Target, an archaeal thioredoxin-like fold domain-containing protein: MPLRIEVFAIGCAKCRLLEVATHAALEELGLNVEVDKLQDTGEAQRRGVMSQPALFINGRLMVQGRVPSIDEIKEMIERSRGLVTDYSVY

Starting minibinder: SARDGREFIRVVAEARRVWKAGNDRARFIRLLKRMAEVMAPEYADLRAAVYIIVRWAERLPRLSERFKRKVTEQLGDMAMVAREVRRKLARGEQ

Predicted structure:
């Protein structure tokens, strides 16, 4: 199913770093997925964001207030893709 | 240091020129690595962004247009930092 990636970012250095890291993670995974930029502070706050930048995967707030490593983001993406197919619990 | 700050300013300008020309990936990578080496500690987030670009440039044979735009934007941010470093050097700050 389509992966939905959103970055809450209002023009800060860490905001741009999160964007670049997220794009790098997607490129390394070979995923052709758009990264949507959320700039509405009210919407971000209603969705639980207290610090920017923030990363959402499939509507779930994954991280805020810091920029994870590329490997961390790749793991977040892979776990989010695997949540519907987690066979290790079987 | 003041020497590192001057080198950073020079390297940022050259990396942006090489990136715009688009014809010397190896030189671009070397300039990025030098940029990261001479960054002051207070720019750790931006140094992290440089290493992301290096990792990407070393590992991927092709670059999406979407990602190329993000690299261009990040280099613009580095130019802004280079201007701040220049102002600090002019005031005698580190």
């Amino acid at each position: 199913m389509p992966l939905r990636i959103e970055v809450f970012a209002i023009g800060c250095a860490k905001c741009r770093l999160l964007e670049v890291a997220t794009h790098a993670a997607l490129e390394e995974l070979g995923l052709n997925v758009e990264v949507d930029k959320l700039q509405d502070t009210g919407e971000a706050q209603r969705r639980g964001v207290m610090s920017q930048p923030a990363l959402f995967i499939n509507g779930r707030l994954m991280v805020q207030g810091r920029v994870p490593s590329i490997d961390e983001i790749k793991e977040m993406i892979e776990r989010s893709r695997g949540l519907v197919t987690d066979y290790s619990v079987y | 240091s003041a020497r590192d700050g001057r080198e950073f300013i020079r390297v940022v300008a050259e990396a942006r020129r090489v990136w715009k020309a688009g014809n010397d990936r190896a030189r671009f990578i070397r300039l990025l690595k030098r940029m990261a080496e001479v960054m002051a500690p207070e720019y750790a987030d931006l140094r992290a962004a440089v290493y992301i670009i290096v990792r990407w440039a070393e590992r991927l044979p092709r670059l999406s247009e979407r990602f190329k735009r993000k690299v261009t934007e990040q280099l613009g941010d580095m130019a802004m930092v280079a201007r701040e470093v220049r102002r600090k050097l002019a005031r005698g700050e580190q």

All structures and binding outcomes described here were predicted by computation, and none was measured.

## Candidate 1

Arg55Gln and Asp77Pro were placed in the starting binder, the initial template. Arg55, in helix 3, had formed salt bridges with target Glu28 and Asp71 and rested against target Ile70; Asp77, in helix 4, had paired with target Arg16. The replacements seemed unfavorable to predicted binding and were dropped. No reliable binding pose emerged. Lost charge pairs or a helix disturbed by proline could each have been responsible.

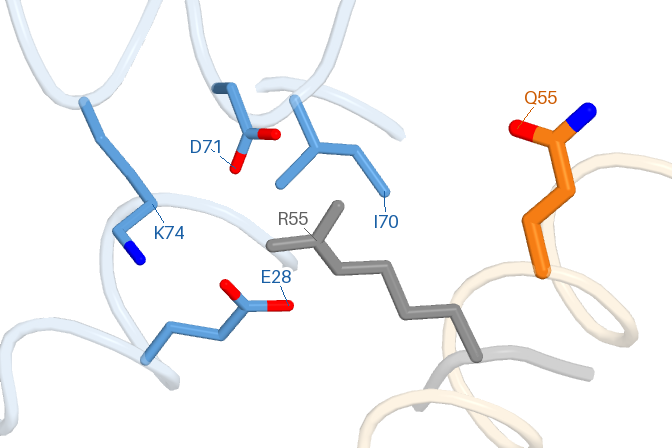
Arg55Gln, with the old side chain in gray, the new in orange, and target Glu28, Ile70, Asp71 and Lys74 in blue. Only one of the repeated predictions is pictured each time, with dashes for its possible hydrogen bonds; the text follows the consensus of the predictions, so the two can differ.

## Candidate 2

Ile52Phe and Arg59Lys altered helix 3, where Ile52 had nestled against target Val20, Ala21 and Ile70, and Arg59 had only grazed target Glu28. The variant's predicted affinity was lower than the template's, and it was set aside. Its placement on the target was uncertain, so contacts could not explain the decline.

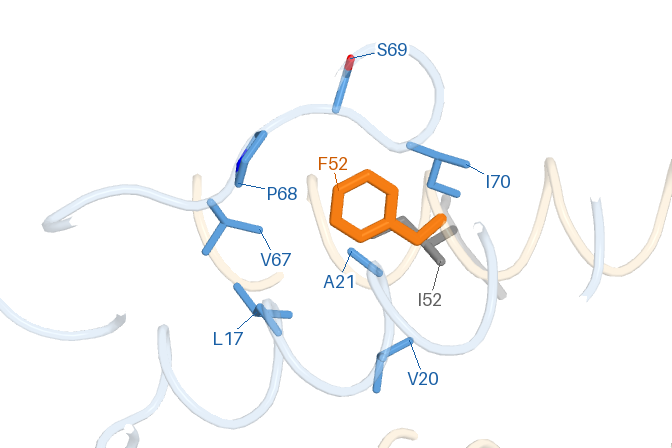
Ile52Phe, with target residues including Leu17, Val20, Ala21 and Ile70.

## Candidate 3

Ile52Ser alone changed the residue facing that same nonpolar patch. The prediction was reduced binding, and isoleucine stayed. No dependable pose was obtained, but a hydroxyl group may have been poorly suited to hydrocarbon surroundings.

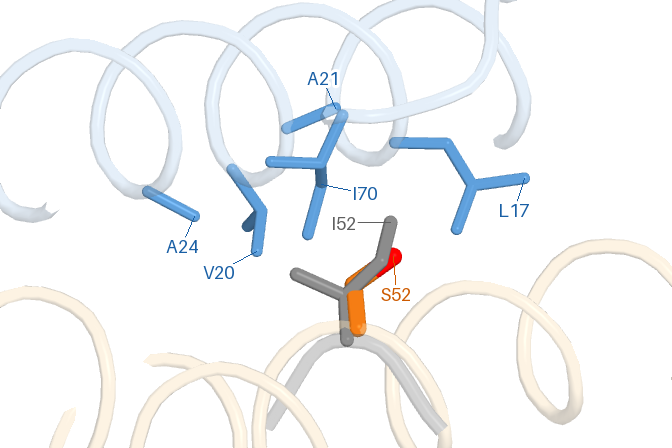
Ile52Ser, with target Leu17, Val20, Ala21, Ala24 and Ile70.

## Candidate 4

Leu60Arg was combined with Arg66Lys. Leu60, in a loop, had leaned on target Glu27; Arg66, in helix 4, had formed a salt bridge with that glutamate and a hydrogen bond with target His23. Owing to the pair, the modelled complex weakened, and neither was kept. The pose was unresolved. Lysine offers fewer hydrogen-bonding options than arginine, although its effect was not isolated.

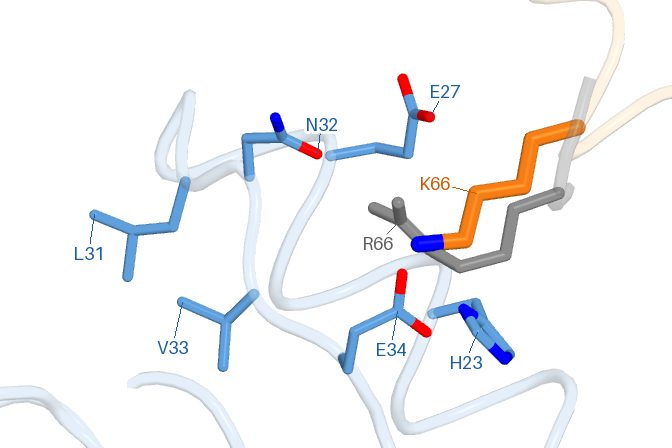
Arg66Lys, with target residues including His23, Glu27, Val33 and Glu34.

## Candidate 5

Asp45Glu lengthened a helix 3 residue that had formed a salt bridge with target Lys14. Relative to the template, it made a roughly equivalent predicted binder and was not adopted. Glu45 lay against target Ala13 and Lys14 without the bridge, suggesting an even trade of charge pairing for packing.

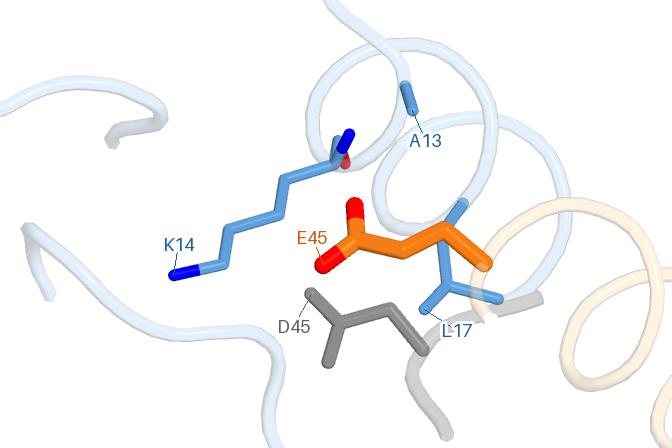
Asp45Glu, with target Ala13, Lys14 and Leu17.

## Candidate 6

This candidate carried Asp45Leu, Arg59Ser and Phe67Gln. Asp45 had paired with target Lys14, Arg59 had brushed target Glu28, and Phe67, in helix 4, had covered target His23 and Ala24. The set appeared unfavorable to computed binding and was discarded. No trustworthy pose resulted; removal of the aromatic ring was one of several possible causes.

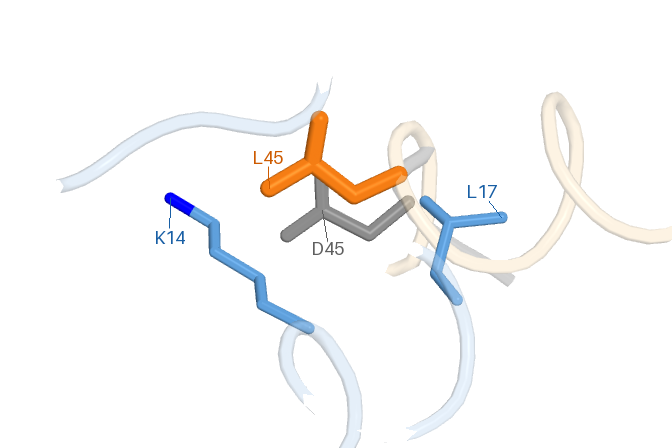
Asp45Leu, laid onto the template's pose, with target Lys14 and Leu17.

## Candidate 7

Asp45Tyr put an aromatic ring in place of the carboxylate paired with target Lys14. Predicted affinity was far higher than the template's, and this variant became the template. Tyr45 packed against target Ala13 and Lys14. Binder Leu46 also reached target Ala13, and binder Arg66 hydrogen-bonded to the backbone of target Val33, although binder Lys70 now approached the like-charged target Arg16. The broad ring plausibly suited the alanine methyl and the lysine's hydrocarbon stem, with adjustments elsewhere perhaps contributing.

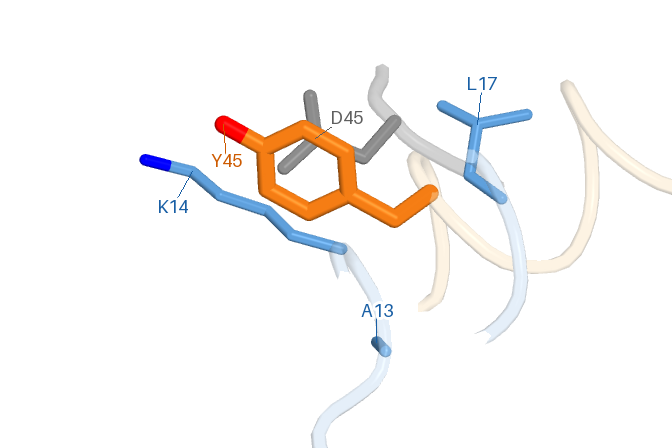
Asp45Tyr, with target Ala13, Lys14 and Leu17.

## Candidate 8

Lys70Met removed a helix 4 charge that had paired with target Glu19, beside target His23 and near target Arg16. The computed call was reduced binding, so the template stood. Met70 contacted target Val20 and His23. Some packing was gained elsewhere, but binder Arg55 lost its contacts with target Ile70 and Asp71. In this background, the lost salt bridges may have outweighed the new packing.

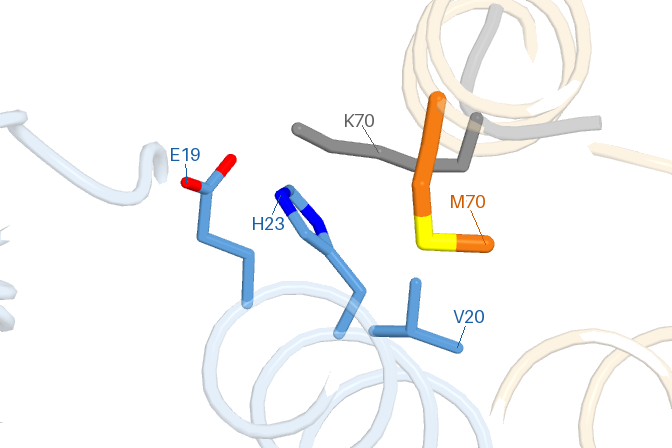
Lys70Met, with target Glu19, Val20 and His23.

## Candidate 9

Ala48Leu, Leu60His and Gln74Met were introduced together. Ala48, in helix 3, had sat against target Leu17, and Leu60 against target Glu27; Gln74, in helix 4, had scarcely reached target Arg16 and Val20. With these replacements the predicted complex weakened greatly, and all were rejected. No convincing pose remained. Crowding at binder position 48 was a possible cause, but was not tested separately.

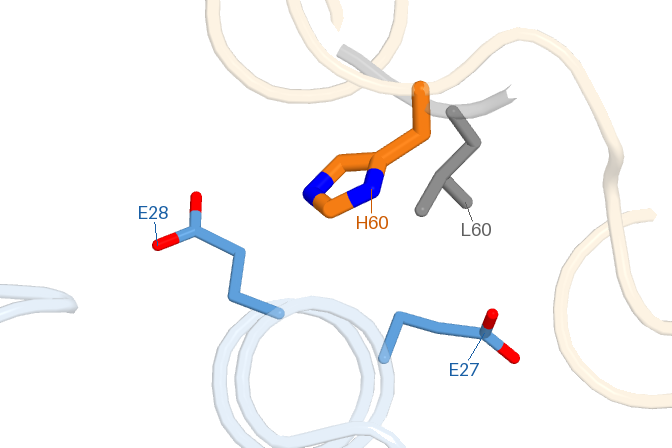
Leu60His, with target Glu27 and Glu28.

## Candidate 10

Ile52Lys changed the side chain then touching target Leu17, Val20, Ala21 and Ile70. It made a far poorer predicted binder than the template and was not retained. The complex could not be modelled with confidence, probably because burying a charge among nonpolar groups is costly.

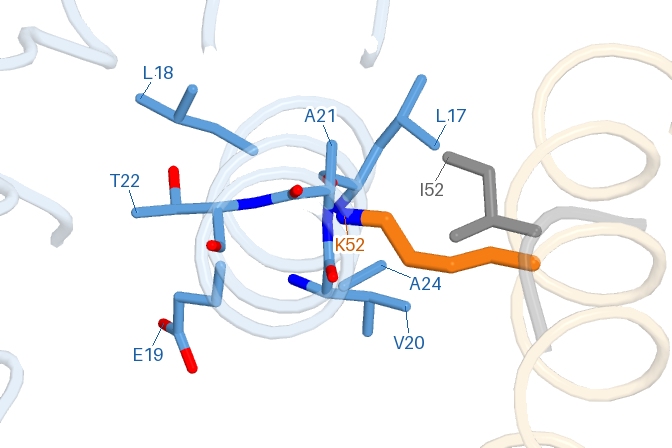
Ile52Lys, laid onto the template's pose, with target residues including Leu17, Val20, Ala21 and Ala24.

## Candidate 11

Ile52Tyr and Trp56Asn changed successive turns of helix 3. Ile52 had occupied the nonpolar patch, while Trp56 had spanned target His23, Ala24 and Glu27. The pair seemed favorable to predicted binding and entered the template. Tyr52 contacted target Leu17, Ala21 and Ile70; Asn56 touched target Ala24 and Glu27 and hydrogen-bonded to the alanine's backbone. Binder Tyr45 gained contact with target Leu17, while binder Arg59 lost a salt bridge to target Glu28. The smaller residue at 56 may have let the helix settle differently, but neither replacement could be credited alone.

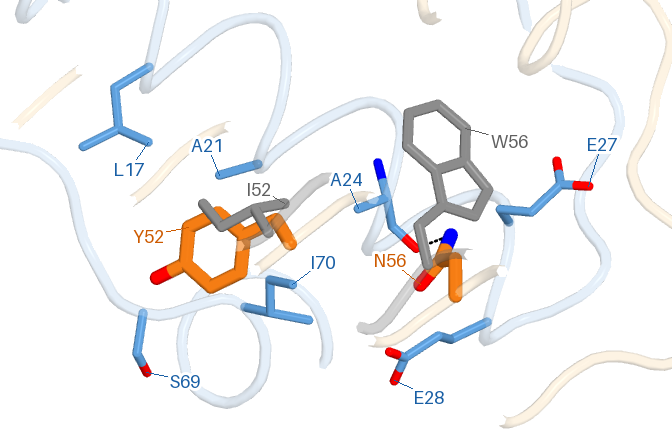
Ile52Tyr and Trp56Asn, with target residues including Leu17, Ala21, Ala24, Glu27 and Ile70.

## Candidate 12

Tyr52Ile, Asn56Val and Lys70Met were combined. Tyr52 and Asn56 had made the contacts just described, and Lys70 had paired with target Glu19 while lying along target Val20 and His23. The variant's computed affinity exceeded the template's, and all three were carried forward. Ile52 met target Val20, Ala21 and Ile70, Val56 met target Ala24 and Glu27, and Met70 met target Val20 and His23. Binder Arg59 and Glu73 formed salt bridges with target Glu28 and Lys37, respectively. A more continuous nonpolar face may have helped. Because Lys70Met alone had fared worse, its effect probably depended on its neighbors or was offset by them.

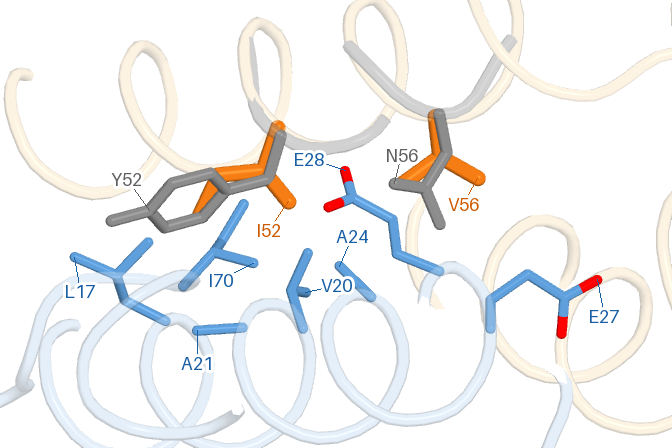
Tyr52Ile and Asn56Val, with target residues including Val20, Ala21, Ala24, Glu27 and Ile70.

## Candidate 13

Arg55Tyr, Arg59Pro and Arg69Ile exchanged three arginines. Arg55 had paired with target Glu28 and Asp71, Arg59 with target Glu28, and Arg69, in helix 4, with target Glu34. The prediction was reduced binding, leaving the template unchanged. Tyr55 rested on target Glu28 and Ile70, but Pro59 and Ile69 made no consistent contact, and binder Leu60 left target Glu27. Lost charge pairing, perhaps with helix distortion by proline, was the likely cause.

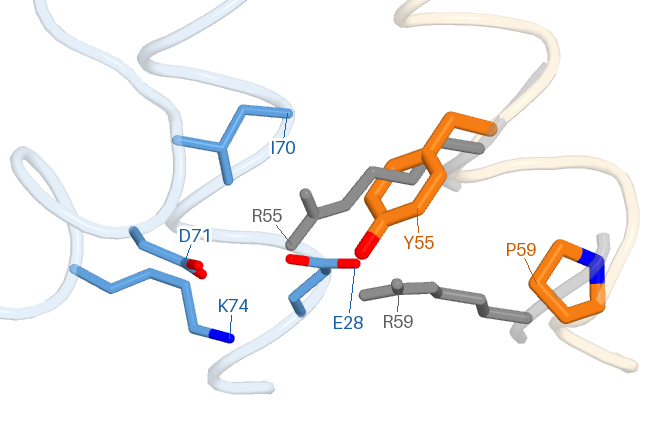
Arg55Tyr and Arg59Pro, with target Glu28, Ile70, Asp71 and Lys74.

## Candidate 14

Arg55Tyr was paired with Gln74Ile. Arg55 had bridged its acidic partners near the like-charged target Lys74, and binder Gln74 had touched target Val20. With both replacements, the modelled complex stayed about as strong, and the template was retained. Tyr55 hydrogen-bonded to target Glu28, Ile74 kept the valine contact, and binder Glu73 switched from target Lys37 to target Arg16. The hydrogen bond and relief of repulsion may have offset the missing bridges, which would point to positions 59 and 69 in the preceding decline.

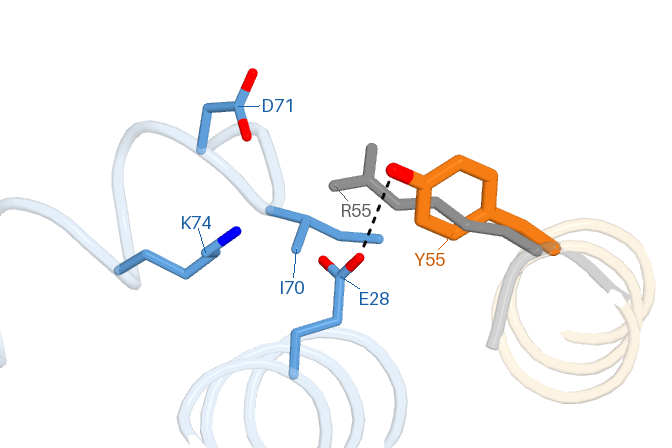
Arg55Tyr, with target Glu28, Ile70, Asp71 and Lys74.

## Candidate 15

Tyr45Asp and Ile52Ala shortened two helix 3 side chains. Tyr45 had covered target Ala13, Lys14 and Leu17, and Ile52 target Val20, Ala21 and Ile70. Relative to the template, the result was an approximately equivalent predicted binder, which was not adopted. Asp45 touched target Ala13 and regained the salt bridge to target Lys14, whereas Ala52 made only marginal contact. The contacts did not explain this tolerance, given the earlier effects at both positions; the rest of the interface may by then have borne more of the load.

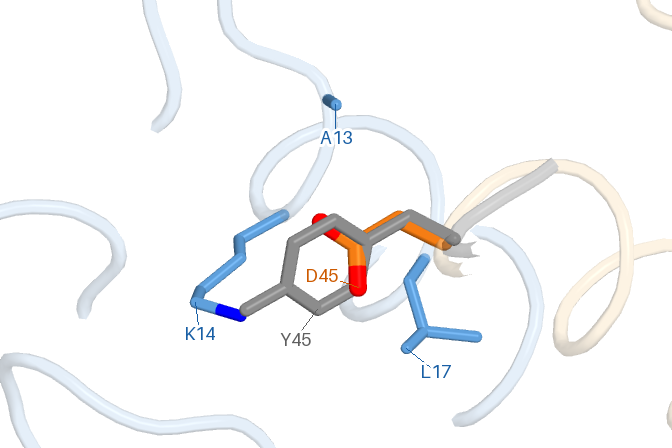
Tyr45Asp, with target Ala13, Lys14 and Leu17.

## Candidate 16

Ser64Asp accompanied Phe67Val. Ser64, in the loop, had hydrogen-bonded to target Glu27 through both backbone and side chain, and Phe67 had lain across target His23, Ala24 and Glu27. The pair appeared strongly unfavorable to predicted binding and was rejected. The binder shifted, leaving Asp64 without a steady partner and Val67 against target Val20. Repulsion between carboxylates and loss of the ring could both have contributed.

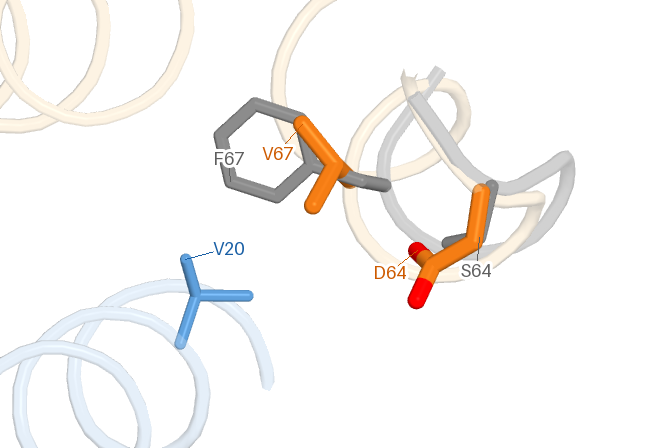
Phe67Val and Ser64Asp, with the template binder laid onto the new pose and target Val20 shown.

## Overall design and target preferences

Candidate 12 was the best design, with a confidently modelled interface and far better predicted binding than the start. It differed from the start by Asp45Tyr, Trp56Val and Lys70Met.

Its sequence: SARDGREFIRVVAEARRVWKAGNDRARFIRLLKRMAEVMAPEYAYLRAAVYIIVRVAERLPRLSERFKRMVTEQLGDMAMVAREVRRKLARGEQ

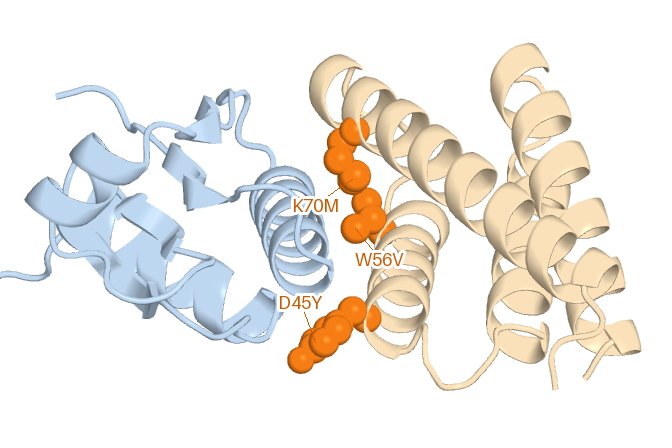
The final complex, with the target pale blue, the binder pale orange and side chains differing from the start as orange spheres.

The predictions favored a largely nonpolar face on binder helices 3 and 4, laid along the target helix bearing Leu17, Val20 and Ala24. It comprised aromatic Tyr45 and Phe67, small Ala48 and Ala49, branched Ile52 and Val56, and Met70. Tyr45 gave the only large gain traced to a single replacement, although preferences at 45, 52 and 70 appeared to depend on context.

Around this face, the predictions favored complementary polar groups: binder Ser64 and Arg66 at target Glu27, binder Arg59 and Arg69 at target Glu28 and Glu34, and binder Glu73 and Asp77 at target Lys37 and Arg16. Binder position 55 accepted arginine or, alongside Gln74Ile, tyrosine. Serine and especially lysine were disfavored at binder position 52. On the weaker evidence of combined replacements, so were helical prolines, added bulk at 48, an acid at 64, and loss of Arg66 or Phe67.